Q: The target is an HD/PDEase domain-containing protein from Bacteroidota.

Target sequence: MVFEEIKKKIYEDILEKLPSHLTYHNLAHTAYVLDRAVFLAEQSKVSSDELELLRLAALFHDTGFIESPKDHEERGCKIARSYLAESYSEEQLSLICGMIMATKIPQNPQTELEKILADADLEYLGTDLFEEIGESLYKELKHSIPDFSQQAWDELQLAFMEKHHFHTDYCRQNREPKKQENLLIVKKRLGFV

Starting minibinder: MTEEEKYYLKIFERFKELKESYLEEYEERYGEGSDSEEAINFEYAQDLIFGAVFDYLRDEFEQ

Structure prediction before any mutation:
Amino acid sequence: MVFEEIKKKIYEDILEKLPSHLTYHNLAHTAYVLDRAVFLAEQSKVSSDELELLRLAALFHDTGFIESPKDHEERGCKIARSYLAESYSEEQLSLICGMIMATKIPQNPQTELEKILADADLEYLGTDLFEEIGESLYKELKHSIPDFSQQAWDELQLAFMEKHHFHTDYCRQNREPKKQENLLIVKKRLGFV
Amino acid sequence: MTEEEKYYLKIFERFKELKESYLEEYEERYGEGSDSEEAINFEYAQDLIFGAVFDYLRDEFEQ
């Protein structure tokens, strides 16, 4: 199958099967991460063969949520292998799964492709979309735990962003400064600074 | 201790209490080790929330 055929099928599966309460881990997130992974790959000058594997990893990285949020990265790897085994070698599948697993928190990517997908998954922290996309995750968590407050959410973001660092040269140079601005806004909301 | 460190310690202590409260809530709602979608979603949200916070703060304040 060509990529566009695979993407169409996966997008249809997500729309049909994904739980409706997932305001963050949904089709829009998959589409965003795919777009950002391609952009970051262009900044890193990856080969066309590498780009194809990266696009597949981005496409499948959250498909595990169709089954369960628990171990969703490992489930996403299984789903990717099921779709791709007839068309891709074990070596290629291993690279795809390595990239999917690199999105698991805490992120510890080893290869350049893994760093690209890991950063694409969290690029929003260092952009003007920080508040909008962050709000979607807050709503998703609050659906599961109604008592989860906005103050606790801001404190979570503070702790996570203090430990998080972008992995690619592009994001360290071009997204980390905005991430620090966003972090400062969170600190001010909490009365910290 | 700096003002920043005092603030993070307060967050750490608050999340320790919050985790206990959510464990009590989980037990009250699902007490039998439920495999329901709601119990799994609750457990995942807890893991994400407390993993994100304690991964950073426990290293700072346990040693």
């Amino acid at each position: 199958m060509v990529f566009e055929e695979i993407k169409k099928k996966i997008y249809e599966d997500i729309l049909e099967k994904l739980p409706s309460h997932l305001t963050y881990h949904n089709l829009a997130h998959t589409a965003y991460v795919l777009d950002r992974a391609v952009f970051l790959a262009e900044q890193s000058k990856v080969s066309s063969d590498e780009l194809e594997l990266l696009r597949l990893a981005a496409l499948f990285h959250d498909t595990g949520f169709i089954e369960s949020p628990k171990d969703h990265e490992e489930r996403g790897c299984k789903i990717a292998r099921s779709y791709l085994a007839e068309s891709y070698s074990e070596e290629q599948l291993s690279l795809i799964c390595g990239m999917i697993m690199a999105t698991k928190i805490p992120q510890n990517p080893q290869t350049e492709l893994e760093k690209i997908l890991a950063d694409a998954d969290l690029e929003y922290l260092g952009t003007d979309l920080f508040e909008e996309i962050g709000e979607s995750l807050y709503k998703e968590l609050k659906h599961s735990i109604p008592d989860f407050s906005q103050q606790a959410w801001d404190e979570l973001q503070l702790a996570f962003m203090e430990k998080h660092h972008f992995h690619t040269d592009y994001c360290r140079q071009n997204r980390e400064p905005k991430k620090q601005e966003n972090l400062l806004i969170v600190k001010k909301r909490l009365g910290f600074v | 201790m700096t003002e920043e460190e005092k603030y993070y310690l307060k967050i750490f202590e608050r999340f320790k209490e919050l985790k206990e409260s959510y464990l009590e809530e989980y037990e009250e709602r699902y007490g039998e080790g439920s495999d329901s979608e709601e119990a799994i979603n609750f457990e995942y949200a807890q893991d994400l929330i407390f993993g994100a916070v304690f991964d950073y703060l426990r290293d700072e304040f346990e040693q």

A: All structures and binding effects described here are computed predictions, not measurements.

Q: What happens in the first trial, with the binder's Arg14 to Asn, Ala45 to Val and Asp59 to Trp?

A: The variant is a much poorer predicted binder than the start. Arg14, in helix 1, originally forms a salt bridge with the target's Glu155. In helix 2, Ala45 rests against the target's Ile145 and Asp59 grazes its Lys163. The variant cannot be placed reliably, and no single substitution can be blamed.

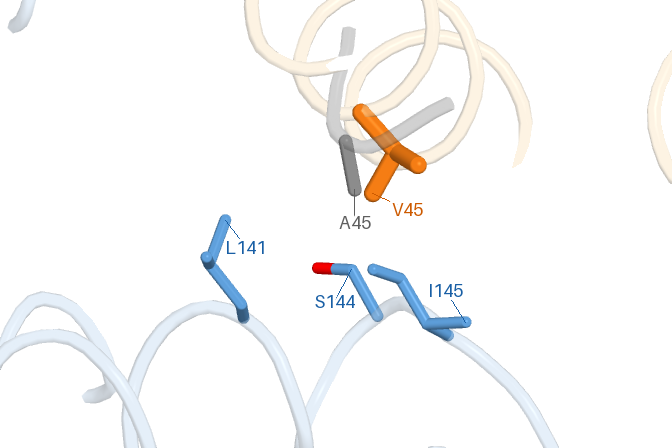
Ala45 to Val near the target's Leu141, Ser144 and Ile145, with the old side chain gray, the new one orange and target residues blue. Here and below, any dashes link polar atoms that lie close in one sampled model; only those that persist from model to model count as bonds in the text.

Q: What about Phe15 to Leu, Arg29 to Glu and Ile49 to Leu?

A: Again, a much poorer predicted binder. In the start, Phe15 lies against the target's Ala152 and Glu155, Ile49 meets its Phe148 and Leu156, and Arg29 only brushes its Pro146. Reshaping two hydrophobic side chains may spoil the fit, but no dependable pose emerges to show it.

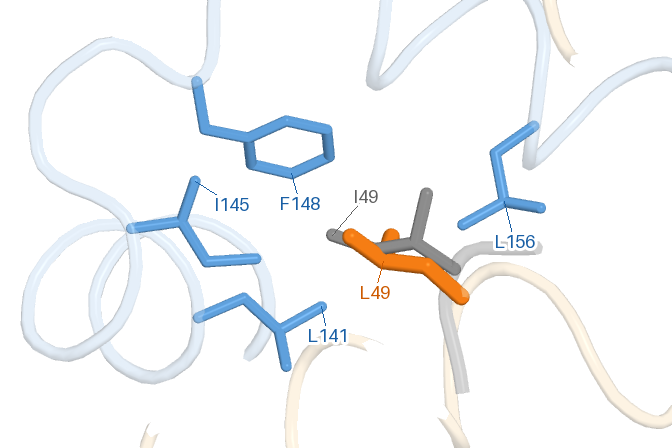
Ile49 to Leu beside the target's Leu141, Ile145, Phe148 and Leu156.

Q: How do Glu4 to Lys, Tyr8 to Leu and Phe15 to Tyr fare, all in helix 1?

A: They make a far poorer predicted binder. Glu4 touches the target's Phe192, while Tyr8 lies on its Leu158 and hydrogen-bonds to its Glu162. Neither replacement holds a lasting contact. Tyr15 keeps the old ring's partners and adds a hydrogen bond to the target's Ala152 backbone, but the binder's Ile49 loses Leu156.

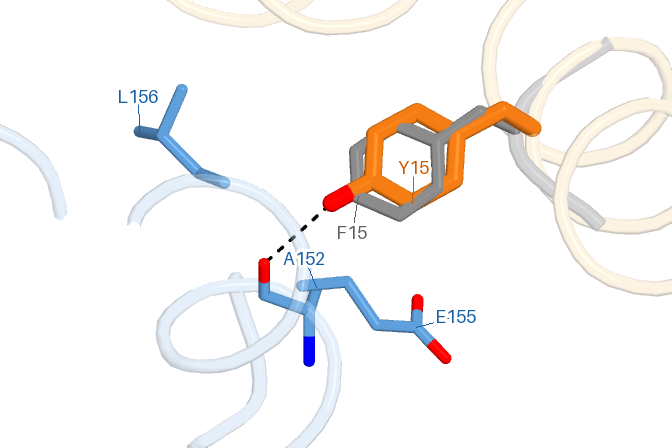
Phe15 to Tyr with the target's Ala152, Glu155 and Leu156.

Q: And Glu37 to Trp, Ala45 to Gly and Leu48 to Asn, in helix 2?

A: This too is a much poorer predicted binder, with no trustworthy placement. Glu37 only skims the target's Pro19 and His21, whereas Ala45 and Leu48 cover its Ile145 and Leu141. Glycine and asparagine offer less hydrophobic surface and favor helices less, either of which could contribute.

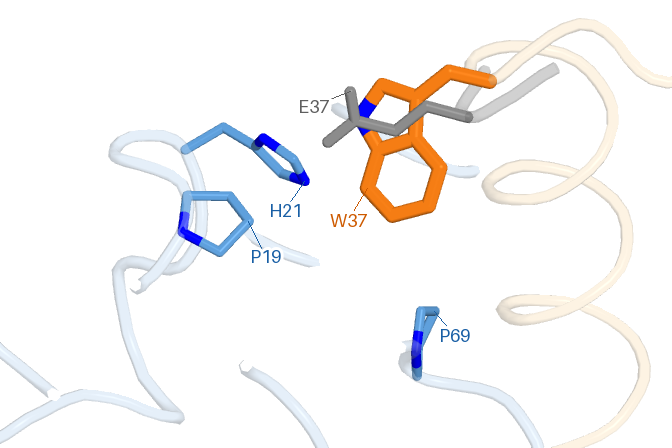
Glu37 to Trp near the target's Pro19, His21 and Pro69.

Q: What does Phe15 to Tyr do alone?

A: It is enough to give a far poorer predicted binder. The ring's seat on the target's Ala152 and Glu155 gives way to an uncertain pose. The added hydroxyl may be hard to accommodate there, despite the hydrogen bond it finds in the earlier combination.

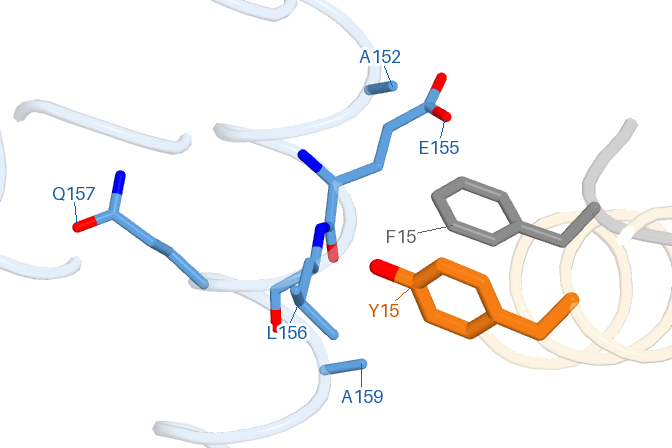
Phe15 to Tyr amid the target's Ala152, Glu155, Leu156, Gln157 and Ala159.

Q: And Glu4 to Lys alone?

A: That also yields a much poorer predicted binder. Glu4 sits near the target's like-charged Glu162, so lysine might seem suitable, yet it only grazes Glu162 and Phe192. Weaker packing on Phe192, or repulsion from the target's nearby Lys187, may be the cost.

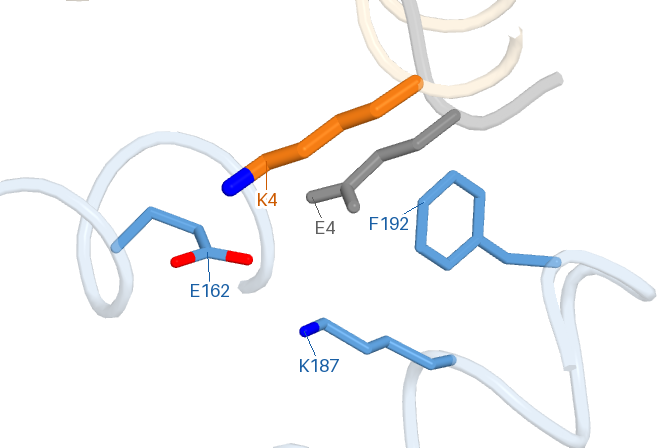
Glu4 to Lys near the target's Glu162, Lys187 and Phe192.

Q: What comes of Leu48 to Val?

A: A better predicted binder, which becomes the running best. Both side chains meet the target's Leu141, so the contacts do not explain the gain. Perhaps the shorter valine lets helix 2 settle more comfortably while keeping the contact hydrophobic.

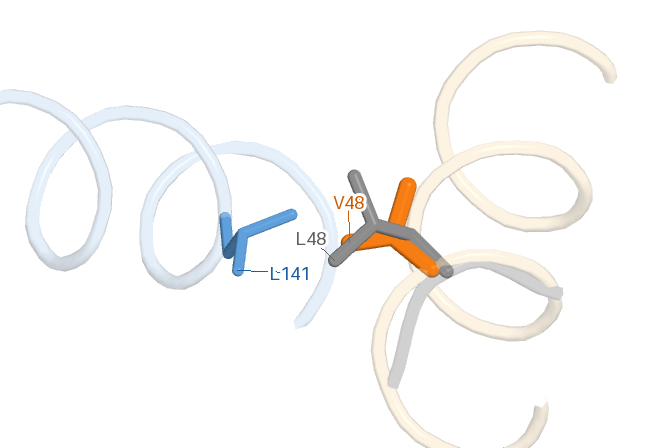
Leu48 to Val beside the target's Leu141.

Q: With Val48 carried forward, what about Glu4 to Gln, Gln46 to Phe and Ile49 to Leu?

A: The result is a much poorer predicted binder than the running best. Gln46 has only a glancing contact with the target's Ile145, while Ile49 sits on its Phe148 and Leu156. The new pose is unreliable. Leu49 has now appeared in two large setbacks, though always in company.

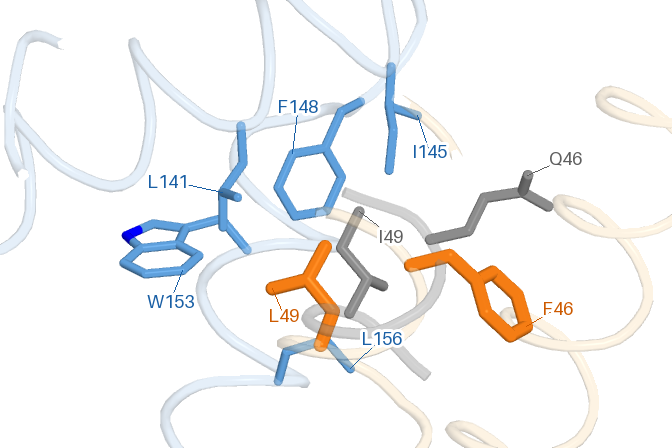
Ile49 to Leu and Gln46 to Phe with the target's Leu141, Ile145, Phe148, Trp153 and Leu156.

Q: How does Glu25 to Ala, in helix 1, turn out?

A: It is a far poorer predicted binder. Alanine removes a negative charge near the target's Asp147 but makes no stable contact itself. Elsewhere, the binder's Ile49, Ala52 and Asp55 lose interactions with the target's Leu156, Phe160 and Lys163, respectively. This suggests that helix 2 shifts, for reasons the local contacts leave unclear.

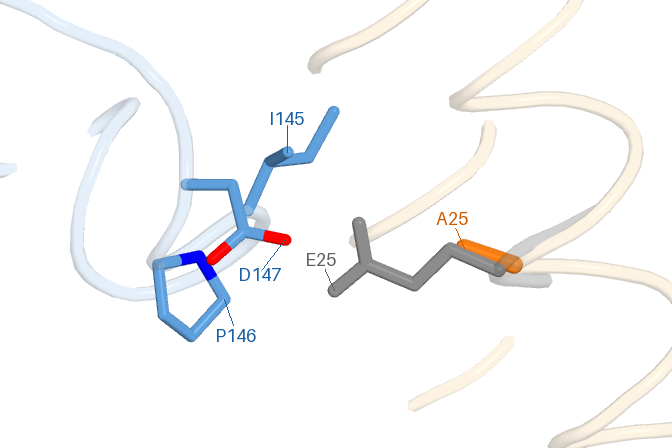
Glu25 to Ala near the target's Ile145, Pro146 and Asp147.

Q: What about Leu18 to Ile?

A: The design becomes a much poorer predicted binder, without a credible pose. Leu18 makes only light contact with the target's Ala152, which explains little. Isoleucine branches closer to the backbone and might disturb helix 1 or its packing within the binder.

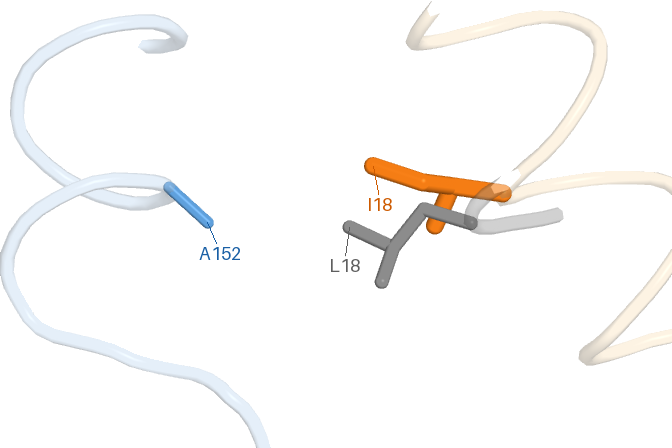
Leu18 to Ile near the target's Ala152.

Q: And Glu4 to Gln by itself?

A: It is an about equally good predicted binder, so Glu4 stays. Glutamine keeps the contact with the target's Phe192 and removes the like charge beside Glu162. A negative charge thus seems unnecessary here, and the earlier setback involving Gln4 more likely stems from Phe46, Leu49 or the combination.

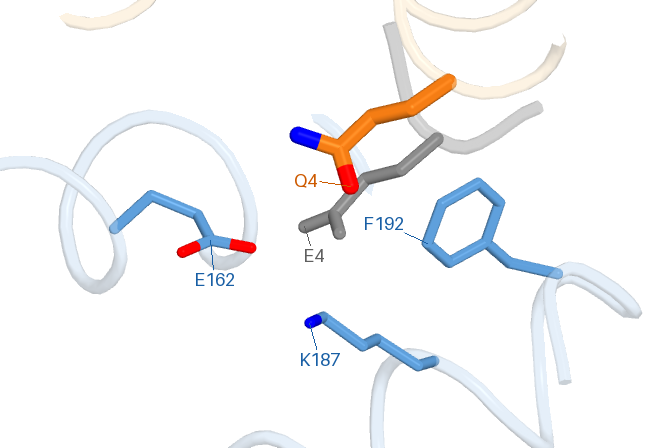
Glu4 to Gln with the target's Glu162, Lys187 and Phe192.

Q: What does Tyr22 to Trp do in helix 1?

A: It makes a poorer predicted binder. Tyrosine leans on the target's Ile145, and tryptophan keeps that contact while also reaching Phe148. The extra contact does not pay off, possibly because the larger ring fits awkwardly.

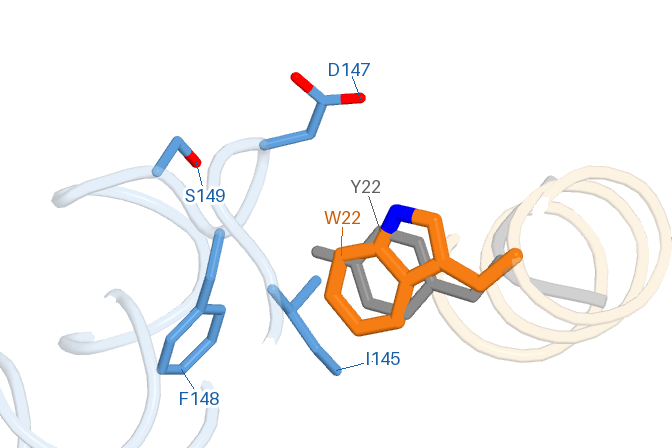
Tyr22 to Trp beside the target's Ile145, Asp147, Phe148 and Ser149.

Q: How about Ala45 to Met?

A: A far poorer predicted binder results, and its position on the target is uncertain. Alanine's methyl group sits against the target's Ile145, probably with too little room for methionine. The earlier valine and glycine variants fit a preference for alanine, though both carry other substitutions.

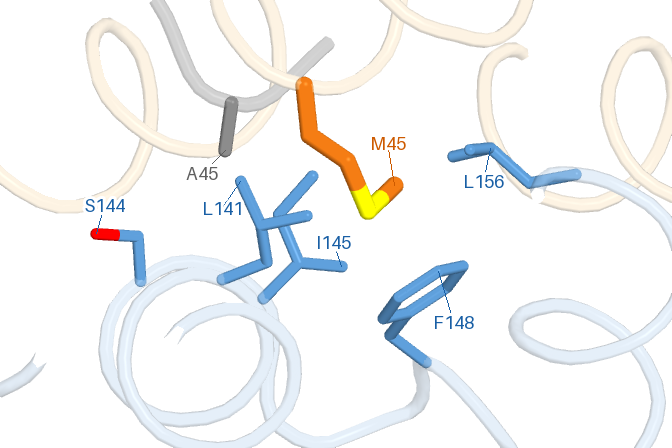
Ala45 to Met, overlaid on the earlier design's pose, with the target's Leu141, Ser144, Ile145, Phe148 and Leu156.

Q: What follows from Glu4 to Ala, Phe42 to Val and Tyr44 to Lys?

A: Together they give a much poorer predicted binder, which cannot be positioned with confidence. In helix 2 of the running best, Phe42 covers the target's Ile145, and Tyr44 its Phe65 and Pro69. Losing both rings plausibly hurts, as might shortening the side chain facing Phe192.

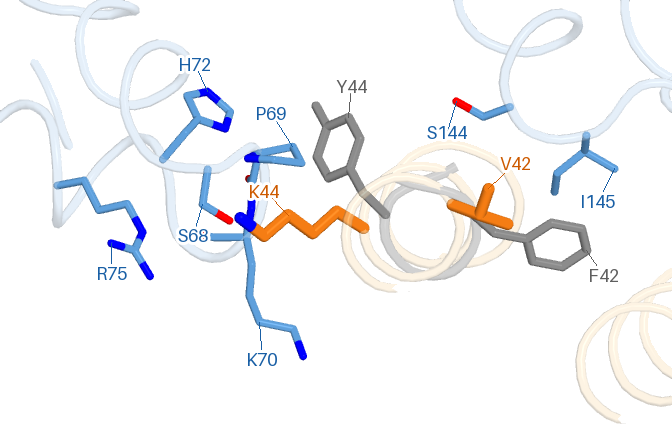
Tyr44 to Lys and Phe42 to Val, overlaid on the earlier design's pose, with target residues including Pro69, His72 and Ile145.

Q: And Phe42 to Tyr?

A: It is neither a better nor a poorer predicted binder, and Phe42 is retained. Either ring rests on the target's Ile145, and the binder's Arg14 gains packing against Glu155. Unlike position 15, this site appears to have room for a hydroxyl.

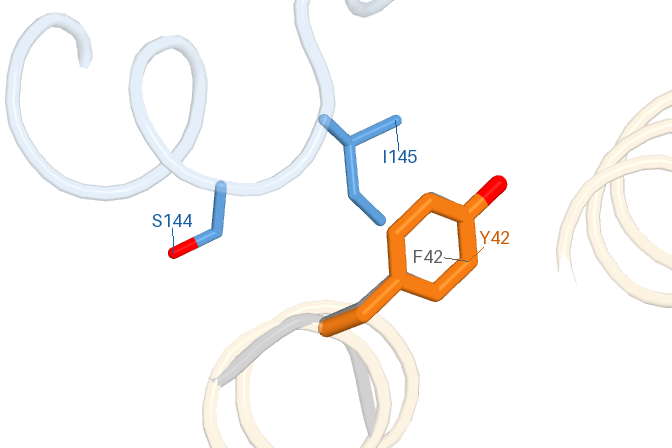
Phe42 to Tyr beside the target's Ser144 and Ile145.

Q: What about Glu4 to Tyr, Tyr8 to Trp and Phe15 to His?

A: That is a much poorer predicted binder. Tyr4 keeps the target's Phe192 and hydrogen-bonds to Glu162, while Trp8 lies on Leu158 and Ala159. His15 hydrogen-bonds to Glu155 but lacks the contact with Ala152. The binder's Val53 moves from the target's Leu156 to Ala159, Ala52 also loses Leu156, and Asp55 loses its hydrogen bond to Lys163. The new polar contacts apparently cannot offset the disturbed packing.

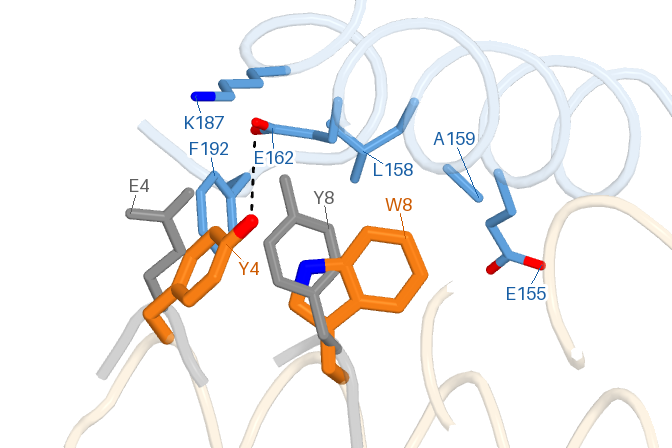
Tyr8 to Trp and Glu4 to Tyr with target residues including Leu158, Ala159, Glu162 and Phe192.

Q: How do Ser21 to Lys, Ala52 to Arg and Asp55 to Gly fare?

A: They produce a better predicted binder, the new running best. Ser21 has no lasting partner, whereas Lys21 forms a salt bridge with the target's Asp147. Arg52 keeps alanine's contacts with Leu156 and Phe160 and reaches Ile105, its long stem presumably serving as hydrophobic surface. Gly55 gives up the salt bridge and hydrogen bond to Lys163 and just brushes Pro106.

Elsewhere, the binder's Ile11 gains the target's Leu158, Phe15 gains Leu156, and Tyr56 trades Ala159 and Glu162 for Pro106. The credit belongs to the substitutions as a set.

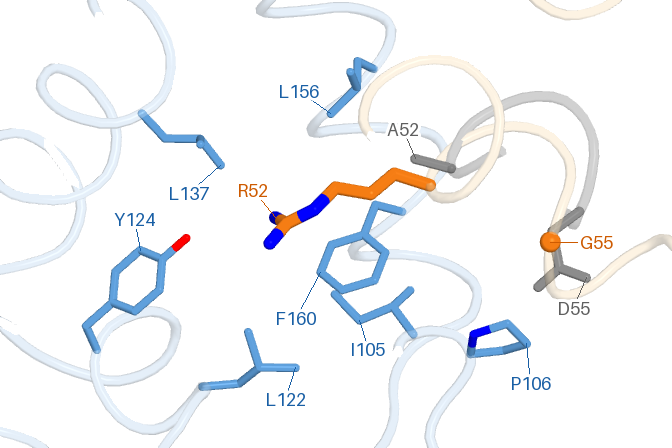
Ala52 to Arg and Asp55 to Gly with target residues including Ile105, Pro106, Leu156 and Phe160.

Q: With those carried forward, what does Arg14 to Glu do?

A: It leaves a comparable predicted binder, so Arg14 stays. The salt bridge with the target's Glu155 becomes a pairing of like charges, while the binder's Ile49 gains the target's Leu141 and Leu57 gains Lys163. Either the bridge contributes little or that packing compensates.

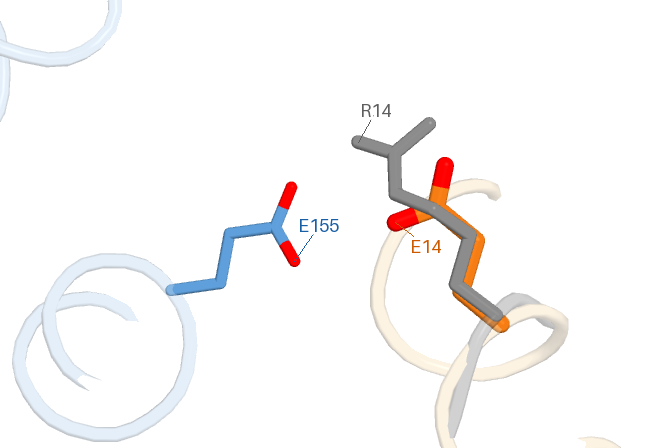
Arg14 to Glu beside the target's Glu155.

Q: Which design is best overall?

A: The one combining Leu48 to Val, Ser21 to Lys, Ala52 to Arg and Asp55 to Gly. It is a better predicted binder than the start, with a confidently modelled interface.

Final sequence: MTEEEKYYLKIFERFKELKEKYLEEYEERYGEGSDSEEAINFEYAQDVIFGRVFGYLRDEFEQ

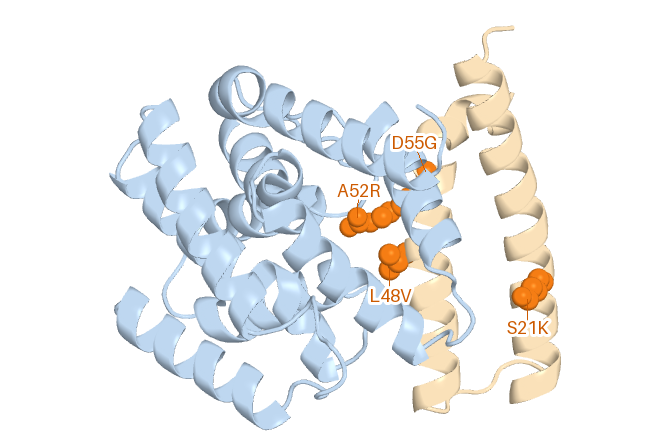
The whole final complex, with the target pale blue, the binder pale orange and side chains that differ from the start as orange spheres.

Q: What does this target want from a binder?

A: The predictions favor closely fitted hydrophobic side chains over the target's Leu141, Ile145, Phe148 and Leu156. On the binder, that means small Ala45, compact Val48, Tyr22 rather than tryptophan, and phenylalanine or tyrosine at 42. Phe15 is favored against the target's Ala152, Glu155 and Leu156. The binder's Tyr7, Ile11, Tyr44, Ile49, Val53 and Tyr56 complete the packing, though none is tested alone.

The predictions also favor Lys21 facing the target's Asp147, together with Arg52 reaching its Ile105 and glycine at 55. Binder position 4 accepts glutamate or glutamine, and position 14 either arginine or glutamate. They disfavor lysine at 4, tyrosine at 15, isoleucine at 18, alanine at 25 and methionine at 45. Adding a contact or relieving a like charge is not enough by itself, and preserving the fit of both helices appears to matter more.